# Reshaping a nanobody interface against Sm D2

The target is small nuclear ribonucleoprotein Sm D2 from Protostomia: MSVQKPKSEMTSEELSKLEEEEFNTGPLSVLTQSVKNNTQVLINCRNNKKLLGRVKAFDRHFNLVLENVKEMWTEIPKSGKGQKKSKPVNKDRYISKMFLRGDSVILIIRNPLAGPNK

The starting binder is a 125-residue nanobody: QVQLQESGGGLVQAGGSLRLSCTTSGFTSGDAILSWFRQAPGEEREFVGAIWTIFDVTDYADSVEGRFTISRDNAKNTFYLQMNSLKTEDTAVYYCARVSLRELLLGVPNPEIVWGQGTQVTVSS

Computed backbone of the complex, before any changes:
């Protein structure tokens, strides 16, 4: 029975294969597929904003470089005149490119229909 | 149970335009991803584009971007594929599809994808 050696003893080739396997099969695979297929992902952020955009780069901590981003959120306007009414208003803005810290990400959804699926 | 039906297919000359409709019947509450696909004879089904009902944001395959536009009419439970500057390579059976965003957010392992029956688009030169 063989024992897998520690990363500190692995060759450069062995480390590269391990990292590739983690990115293709682990939780980051959603992002790997988005980069490979240039598909949109929906991201829920901690500040109650949603981002719909394309992932151009990412790391193992879910830090993201996003492009062609539509940032979306809902506001309940303060009553400017008269009595309170609380009809929510949807807001959005376009961001051509952004960096998003991984600790701001709650959830990432890839469109399962938008690219090759297996 | 949700069903989708495409309409508006037909024969059109290259350079022309055509608008496809996809009408939803049955109960369809909640946000979704609404998509168009196409399949030419002997080929695999190809993604054409999608509209996310969250803020009506669209996504298109590179081969159709700038020529095709997806929109929807909530009052009619219908979404559309406007196809302009048609090429003979656009000849295919076009299908619409729907997947519930709620099922995706809940992490359902096999989210239900509802497909239409297809409509033929033929682009002649």
């Amino acid at each position: 029975m063989s024992v897998q050696k520690p990363k500190s003893e692995m060759t450069s080739e062995e480390l590269s294969k391990l990292e590739e396997e983690e990115f293709n099969t682990g939780p980051l695979s959603v992002l790997t597929q988005s980069v490979k297929n240039n598909t949109q992902v929906l991201i829920n952020c901690r500040n109650n904003k949603k981002l719909l955009g394309r992932v151009k780069a990412f790391d193992r901590h879910f830090n993201l470089v996003l492009e062609n981003v539509k940032e979306m959120w809902t506001e309940i306007p303060k009553s400017g005149k008269g009595q309170k009414k609380s009809k929510p208003v949807n807001k959005d803005r376009y961001i051509s490119k952004m960096f998003l810290r991984g600790d701001s990400v709650i959830l990432i959804i890839r469109n399962p229909l938008a690219g090759p699926n297996k | 149970q949700v069903q989708l039906q495409e309409s508006g297919g037909g024969l059109v000359q290259a350079g022309g335009s055509l608008r496809l409709s996809c009408t939803t019947s049955g109960f369809t509450s909640g946000d979704a991803i609404l998509s168009w696909f196409r399949q030419a004879p002997g080929e695999e089904r190809e993604f054409v584009g999608a509209i996310w009902t969250i803020f009506d944001v669209t996504d298109y395959a590179d081969s159709v971007e700038g020529r095709f536009t997806i929109s929807r009419d909530n009052a009619k439970n219908t979404f559309y594929l406007q196809m302009n500057s048609l090429k003979t390579e656009d000849t295919a059976v076009y299908y619409c599809a729907r997947v519930s965003l709620r099922e995706l957010l809940l992490g359902v392992p096999n989210p239900e994808i509802v497909w239409g029956q297809g409509t033929q688009v033929t682009v002649s030169s």

All structures and binding effects here are computed, and experiments might show something different. Numbering runs sequentially along each chain, with no antibody scheme, and residues belong to the binder unless marked as the target's.

The site combines a hydrophobic strand surface (target Leu42, Leu52, Met72, Leu107 and Ile109), polar neighbors (target Gln40, Arg54 and Lys70) and a C-terminal loop (target Asn111, Pro112 and Leu113). Each variant is compared with the incumbent, the best design so far.

## CDR2, CDR3 and the target's strands

The predicted effect of Asp59Tyr/Leu104Val on affinity is detrimental. In the incumbent, Asp59 forms a salt bridge with target Arg54, and Leu104 rests against target Ile109 and Pro112. The variant cannot be placed reliably, so the lost charge and the shorter hydrophobic side chain are both only suspects.

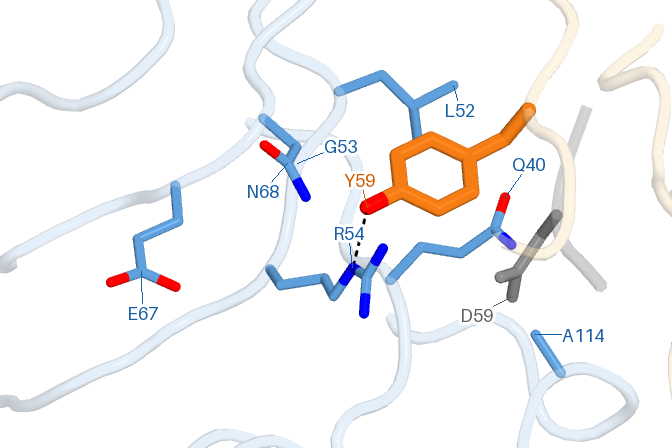
Asp59Tyr is shown near target Gln40 and Arg54, with the old side chain gray, the new one orange and target residues blue. Only one of the repeated predictions is pictured each time, with dashes for its possible hydrogen bonds; the description keeps to bonds found in a majority of the models.

Thr58Leu is modeled next, and it appears to leave binding about the same. Thr58 only grazes target Gln40, so its side chain may matter little, although the variant's pose is uncertain. The incumbent stays.

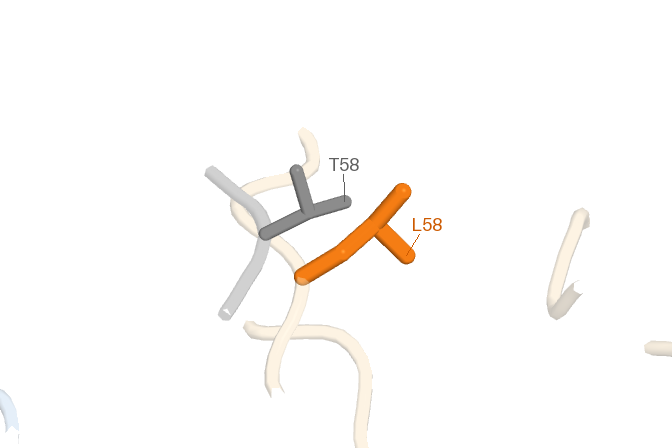
Thr58Leu is shown, with no target residue close enough to draw.

Predicted binding under Val57Ser/Leu105Met is improved. Ser57 keeps valine's contact with target Leu52 and adds a hydrogen bond to target Lys70, suggesting that a hydroxyl suits this partly polar spot. Met105 covers target Leu107 and Ile109 as leucine does, while Asp59 gains a hydrogen bond to the backbone of target Gln40. Neither mutation is tested alone, and both carry forward.

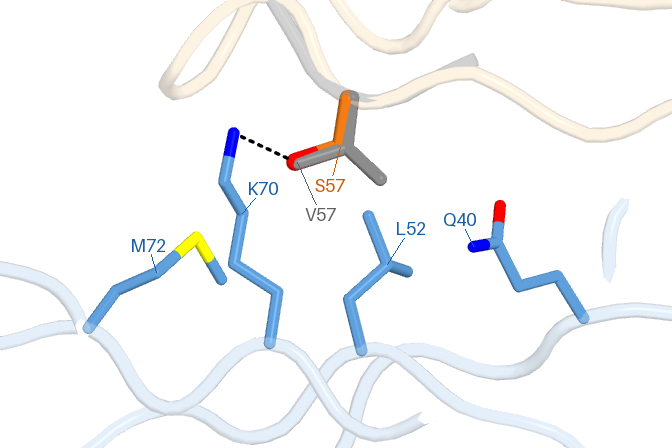
Val57Ser is shown with target Gln40, Leu52, Lys70 and Met72.

The Asn110Arg form is predicted to perform on a par with the incumbent. Neither side chain holds a steady contact, and the loss of hydrogen bonds from Thr58 and Asp59 to target Gln40 has no evident cost. The incumbent stays.

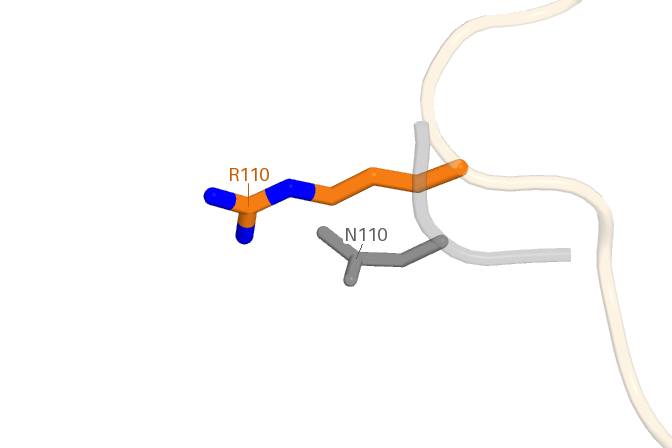
Asn110Arg is shown, with no target residue within drawing range.

Asp59Gln/Met105Leu renders the binder far less potent in the predictions, with no dependable pose. Glutamine cannot replace the salt bridge to target Arg54. Since leucine already fits against target Leu107 and Ile109 in the starting design, the lost charge is a plausible cause, though the reversion may contribute.

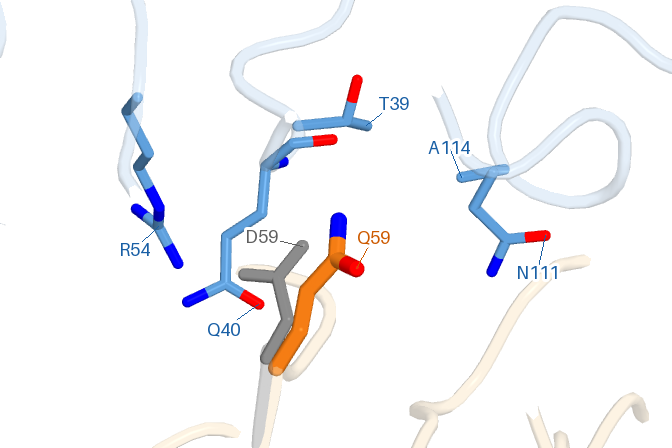
Asp59Gln is shown near target Thr39, Gln40 and Arg54.

## CDR1 and the aromatic residues of CDR2

For Ala32Phe, essentially no effect on affinity is expected. Neither residue engages the target steadily. Elsewhere, Phe55 trades target Asn90 for target Leu52, and Ser57 gains a hydrogen bond to target Gln40. The incumbent stays.

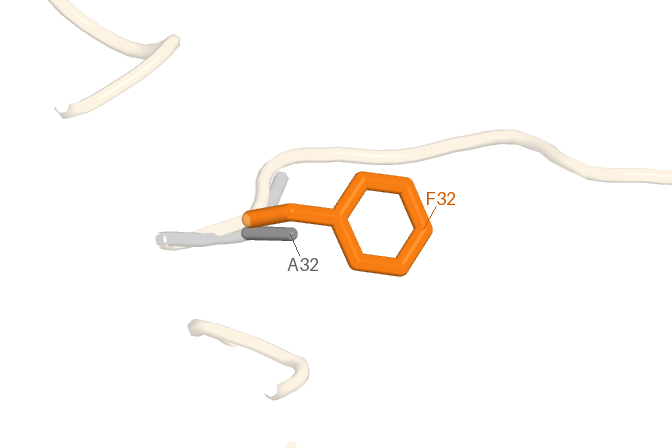
Ala32Phe is shown, with no target residue near enough to include.

Ser35Gly/Ala50Ser/Trp52Phe/Asp59Asn, when modeled, appears to impair binding. Phe52 lacks tryptophan's ring NH and breadth, losing the hydrogen bond to target Gln40 and contact with target Leu42. Asn59 gives up the salt bridge, and Gly35 only brushes target Leu113. Ser50 gains a hydrogen bond to target Asn111, apparently too little to compensate.

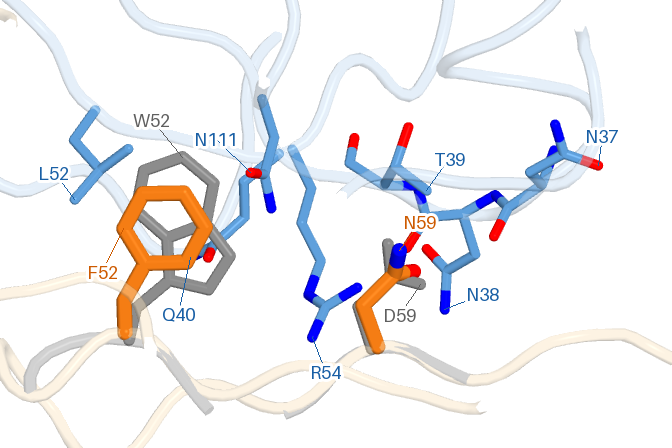
Trp52Phe and Asp59Asn are shown near target Gln40, Leu52, Arg54 and Asn111, with the old binder laid onto the new pose.

Computed binding under Phe55Trp is impaired. The larger ring keeps target Met72 and Asn90 and reaches target Trp73, but the backbone hydrogen bond to target Lys70 disappears. The extra bulk may displace the loop.

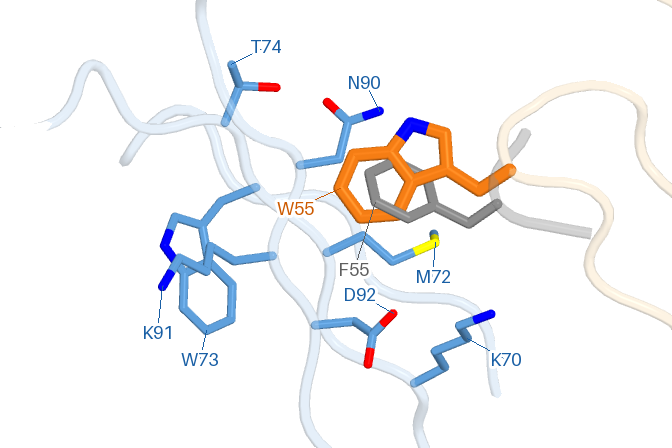
Phe55Trp is shown with target Lys70, Met72, Trp73 and Asn90.

The Ile33Leu/Phe55Leu/Val99Thr/Leu104Phe form is predicted to perform far worse than the incumbent. All four original residues touch the target: Ile33 at its Asn111, Phe55 around its Met72, and Val99 and Leu104 at its Pro112. Without a reliable pose, the contacts cannot say which change hurts.

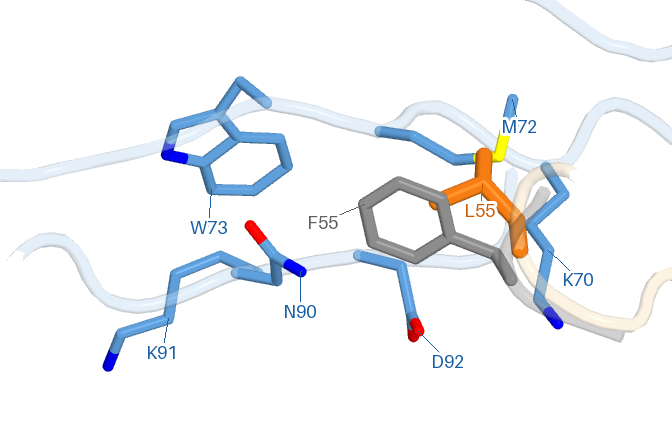
Phe55Leu is shown near target Lys70, Met72 and Asn90, with the variant laid onto the earlier design's pose.

Ile54Leu/Ser57Val/Ser100Asp/Met105Leu lowers the binder's predicted potency. Leu54 keeps target Lys50 but exchanges target Met72 for target Leu42, and Val57 loses the hydrogen bond to target Lys70. Position 100 still has no steady contact, and position 105 keeps its partners. Undoing the earlier pair of mutations may account for part of the decline.

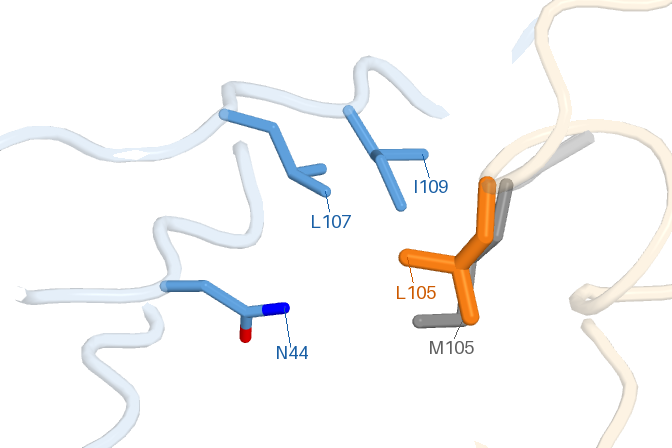
Met105Leu is shown with target Asn44, Leu107 and Ile109.

## The target's C-terminal loop and adjoining strands

The expected effect of Ala50Asn on affinity is beneficial. Alanine scarcely reaches target Asn111, whereas the longer amide hydrogen-bonds to it. Ser35 also gains a hydrogen bond to the backbone of target Leu113, and both Ser35 and Phe47 settle against that leucine. These gains seem to outweigh the loss of Trp115's contact there and of the Thr58 and Asp59 bonds to target Gln40. Asn50 carries forward.

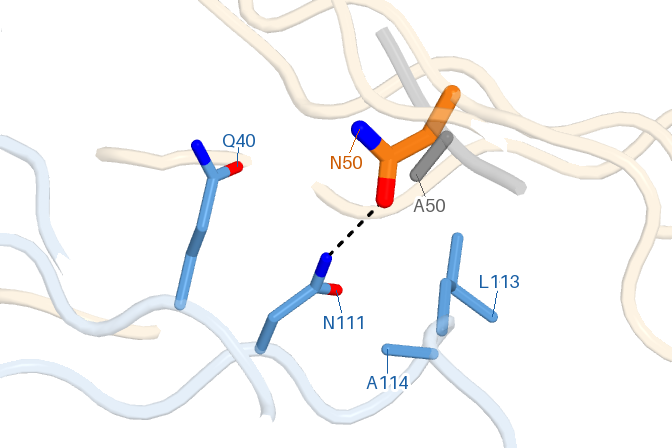
Ala50Asn is shown with target Gln40, Asn111, Leu113 and Ala114.

Modeling Ala32Phe/Leu34Met/Phe55Met/Asn110Arg suggests enhanced binding. Flexible Met55 retains target Met72 and the backbone bond to target Lys70, while leaving target Trp73 and Asn90 for target Lys50 and Leu52. Ser35 gains a bond to target Asn111, and Trp52 adds packing against target Gln40 and Arg110. The other mutated positions make no steady contact, so Met55 is a plausible contributor, but it is not isolated. All four mutations carry forward.

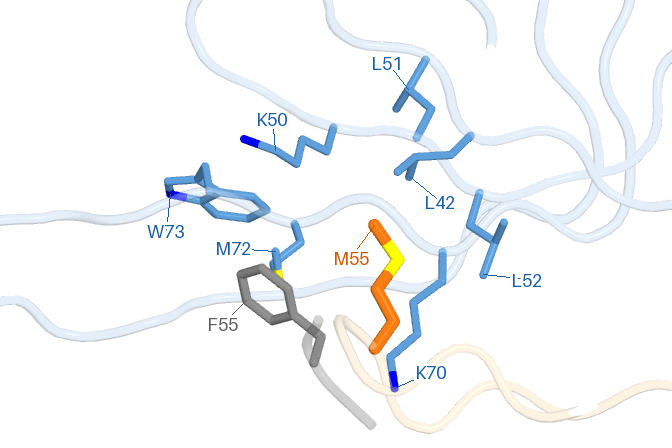
Phe55Met is shown with target Lys50, Leu52, Lys70 and Met72.

Predicted binding under Trp52Tyr is severely impaired. Tyrosine hydrogen-bonds to target Gln40 and Asn111 but loses packing against target Gln40, Leu42 and Arg110, and Met55 slips off target Lys50 and Leu52. Phenylalanine here also loses target Leu42, suggesting that tryptophan's broad ring matters more than an added hydrogen bond.

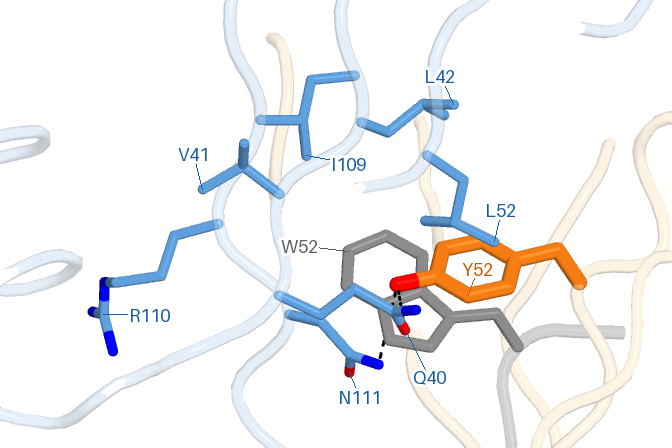
Trp52Tyr is shown with target Gln40, Leu42, Leu52, Arg110 and Asn111.

The Ile33Leu/Asn50Ala/Ser100Asp/Ile113Pro form is computed to perform far worse than the incumbent. Ala50 surrenders the hydrogen bond to target Asn111, and Trp52 loses target Arg110 and Asn111. Leu33 and Pro113 keep their predecessors' partners, and Asp100 has none. The reversion probably contributes, though proline could also strain CDR3.

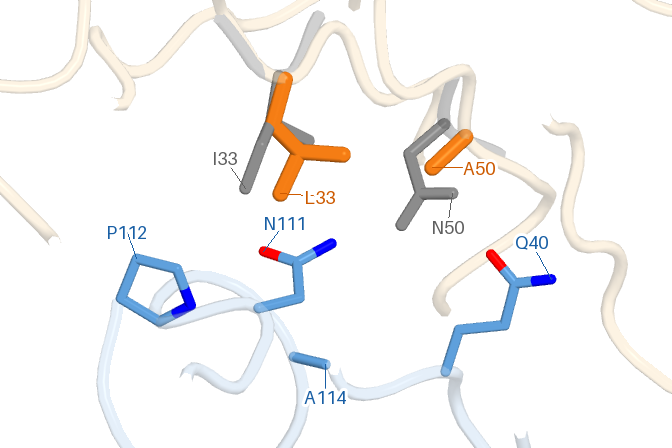
Ile33Leu and Asn50Ala are shown with target Gln40, Asn111, Pro112 and Ala114.

Arg98Gln leaves the binder about equally potent in the predictions. Both residues merely skim target Leu113. Hydrogen bonds from Asp59 and Asp62 to target Asn117 vanish, suggesting that they add little. The incumbent stays.

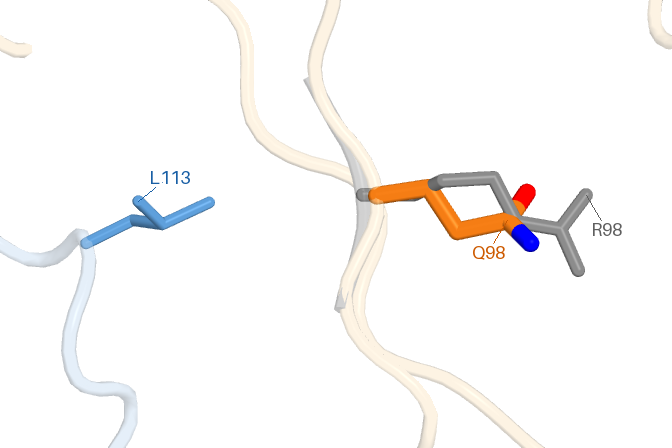
Arg98Gln is shown beside target Leu113.

The predicted effect of Met55Tyr/Leu101Tyr on affinity is strongly detrimental. Tyr55 reaches target Trp73 and Asn90 and hydrogen-bonds to target Thr74, but loses target Leu52 and, like Trp55, the backbone bond to target Lys70. Tyr101 keeps target Leu42 but loses target Ile109, and Trp52's packing thins. Either new ring may be too bulky.

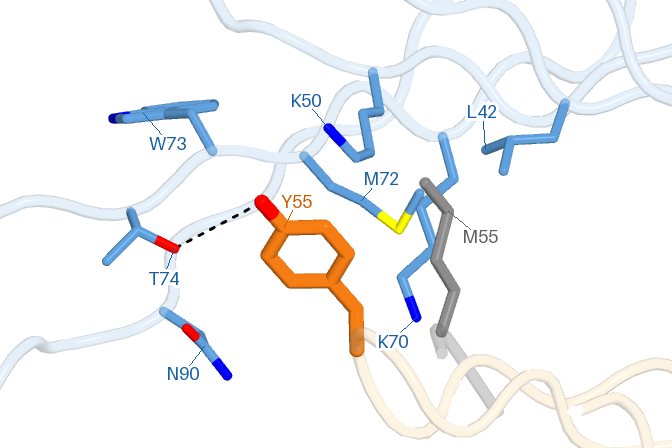
Met55Tyr is shown with target Lys70, Met72, Trp73, Thr74 and Asn90.

Ser35Glu/Met105Leu, as modeled, appears to weaken binding. Glu35 still bonds to target Asn111 but loses serine's bond to the backbone of target Leu113, and Phe47 leaves target Ala114 and Gly115. Leu105 keeps methionine's partners. Glutamate may crowd the target's loop despite some new contacts elsewhere, but the two effects cannot be separated.

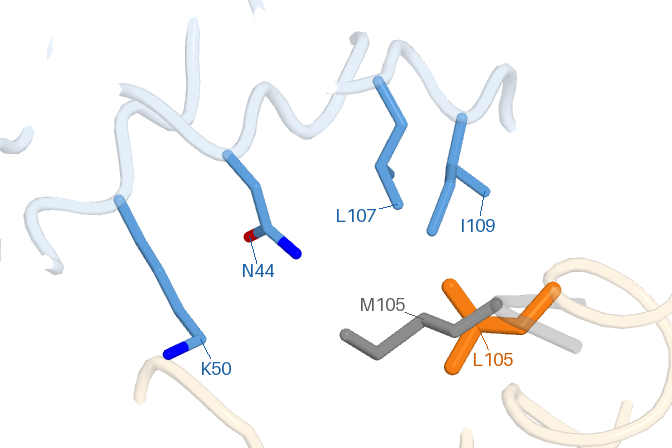
Met105Leu is shown with target Asn44, Lys50, Leu107 and Ile109.

## The whole interface

The best design carries Ala32Phe/Leu34Met/Ala50Asn/Phe55Met/Val57Ser/Leu105Met/Asn110Arg. It is predicted to bind far better than the start, with moderate confidence in the modeled interface.

Its sequence is: QVQLQESGGGLVQAGGSLRLSCTTSGFTSGDFIMSWFRQAPGEEREFVGNIWTIMDSTDYADSVEGRFTISRDNAKNTFYLQMNSLKTEDTAVYYCARVSLRELMLGVPRPEIVWGQGTQVTVSS

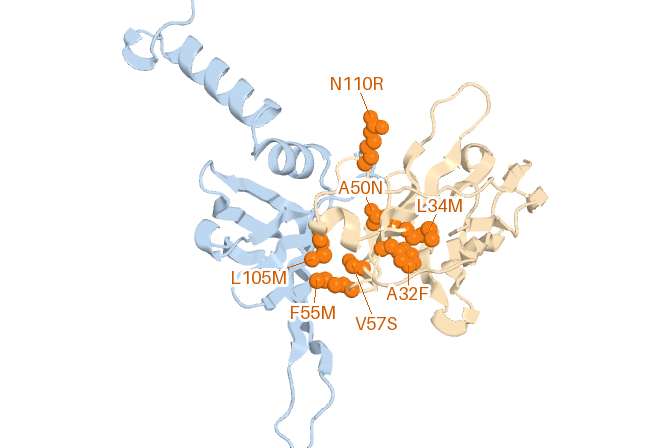
The final complex is shown with the target pale blue, the binder pale orange and side chains that differ from the start as orange spheres.

In CDR2, the predictions favor tryptophan at 52, spanning target Gln40, Leu42, Leu52 and Asn111, and asparagine at 50, bonding to target Asn111. Less directly, combined mutations support a negative charge at 59 opposite target Arg54, flexible methionine at 55, and small hydroxyl side chains at 35 and 57. In the final model, Ser35 holds the target's C-terminal loop and Ser57 bonds to target Gln40.

The favored design also keeps its hydrophobic cover: Leu101, Leu104 and Met105 surround target Ile109, while Phe37, Phe47, Val99 and Ile113 surround target Leu113. Single mutations at 32, 58, 98 and 110 make little predicted difference. The predictions argue against a smaller ring at 52, a side chain bulkier than phenylalanine at 55 and, more tentatively, a neutral residue at 59 or glutamate at 35.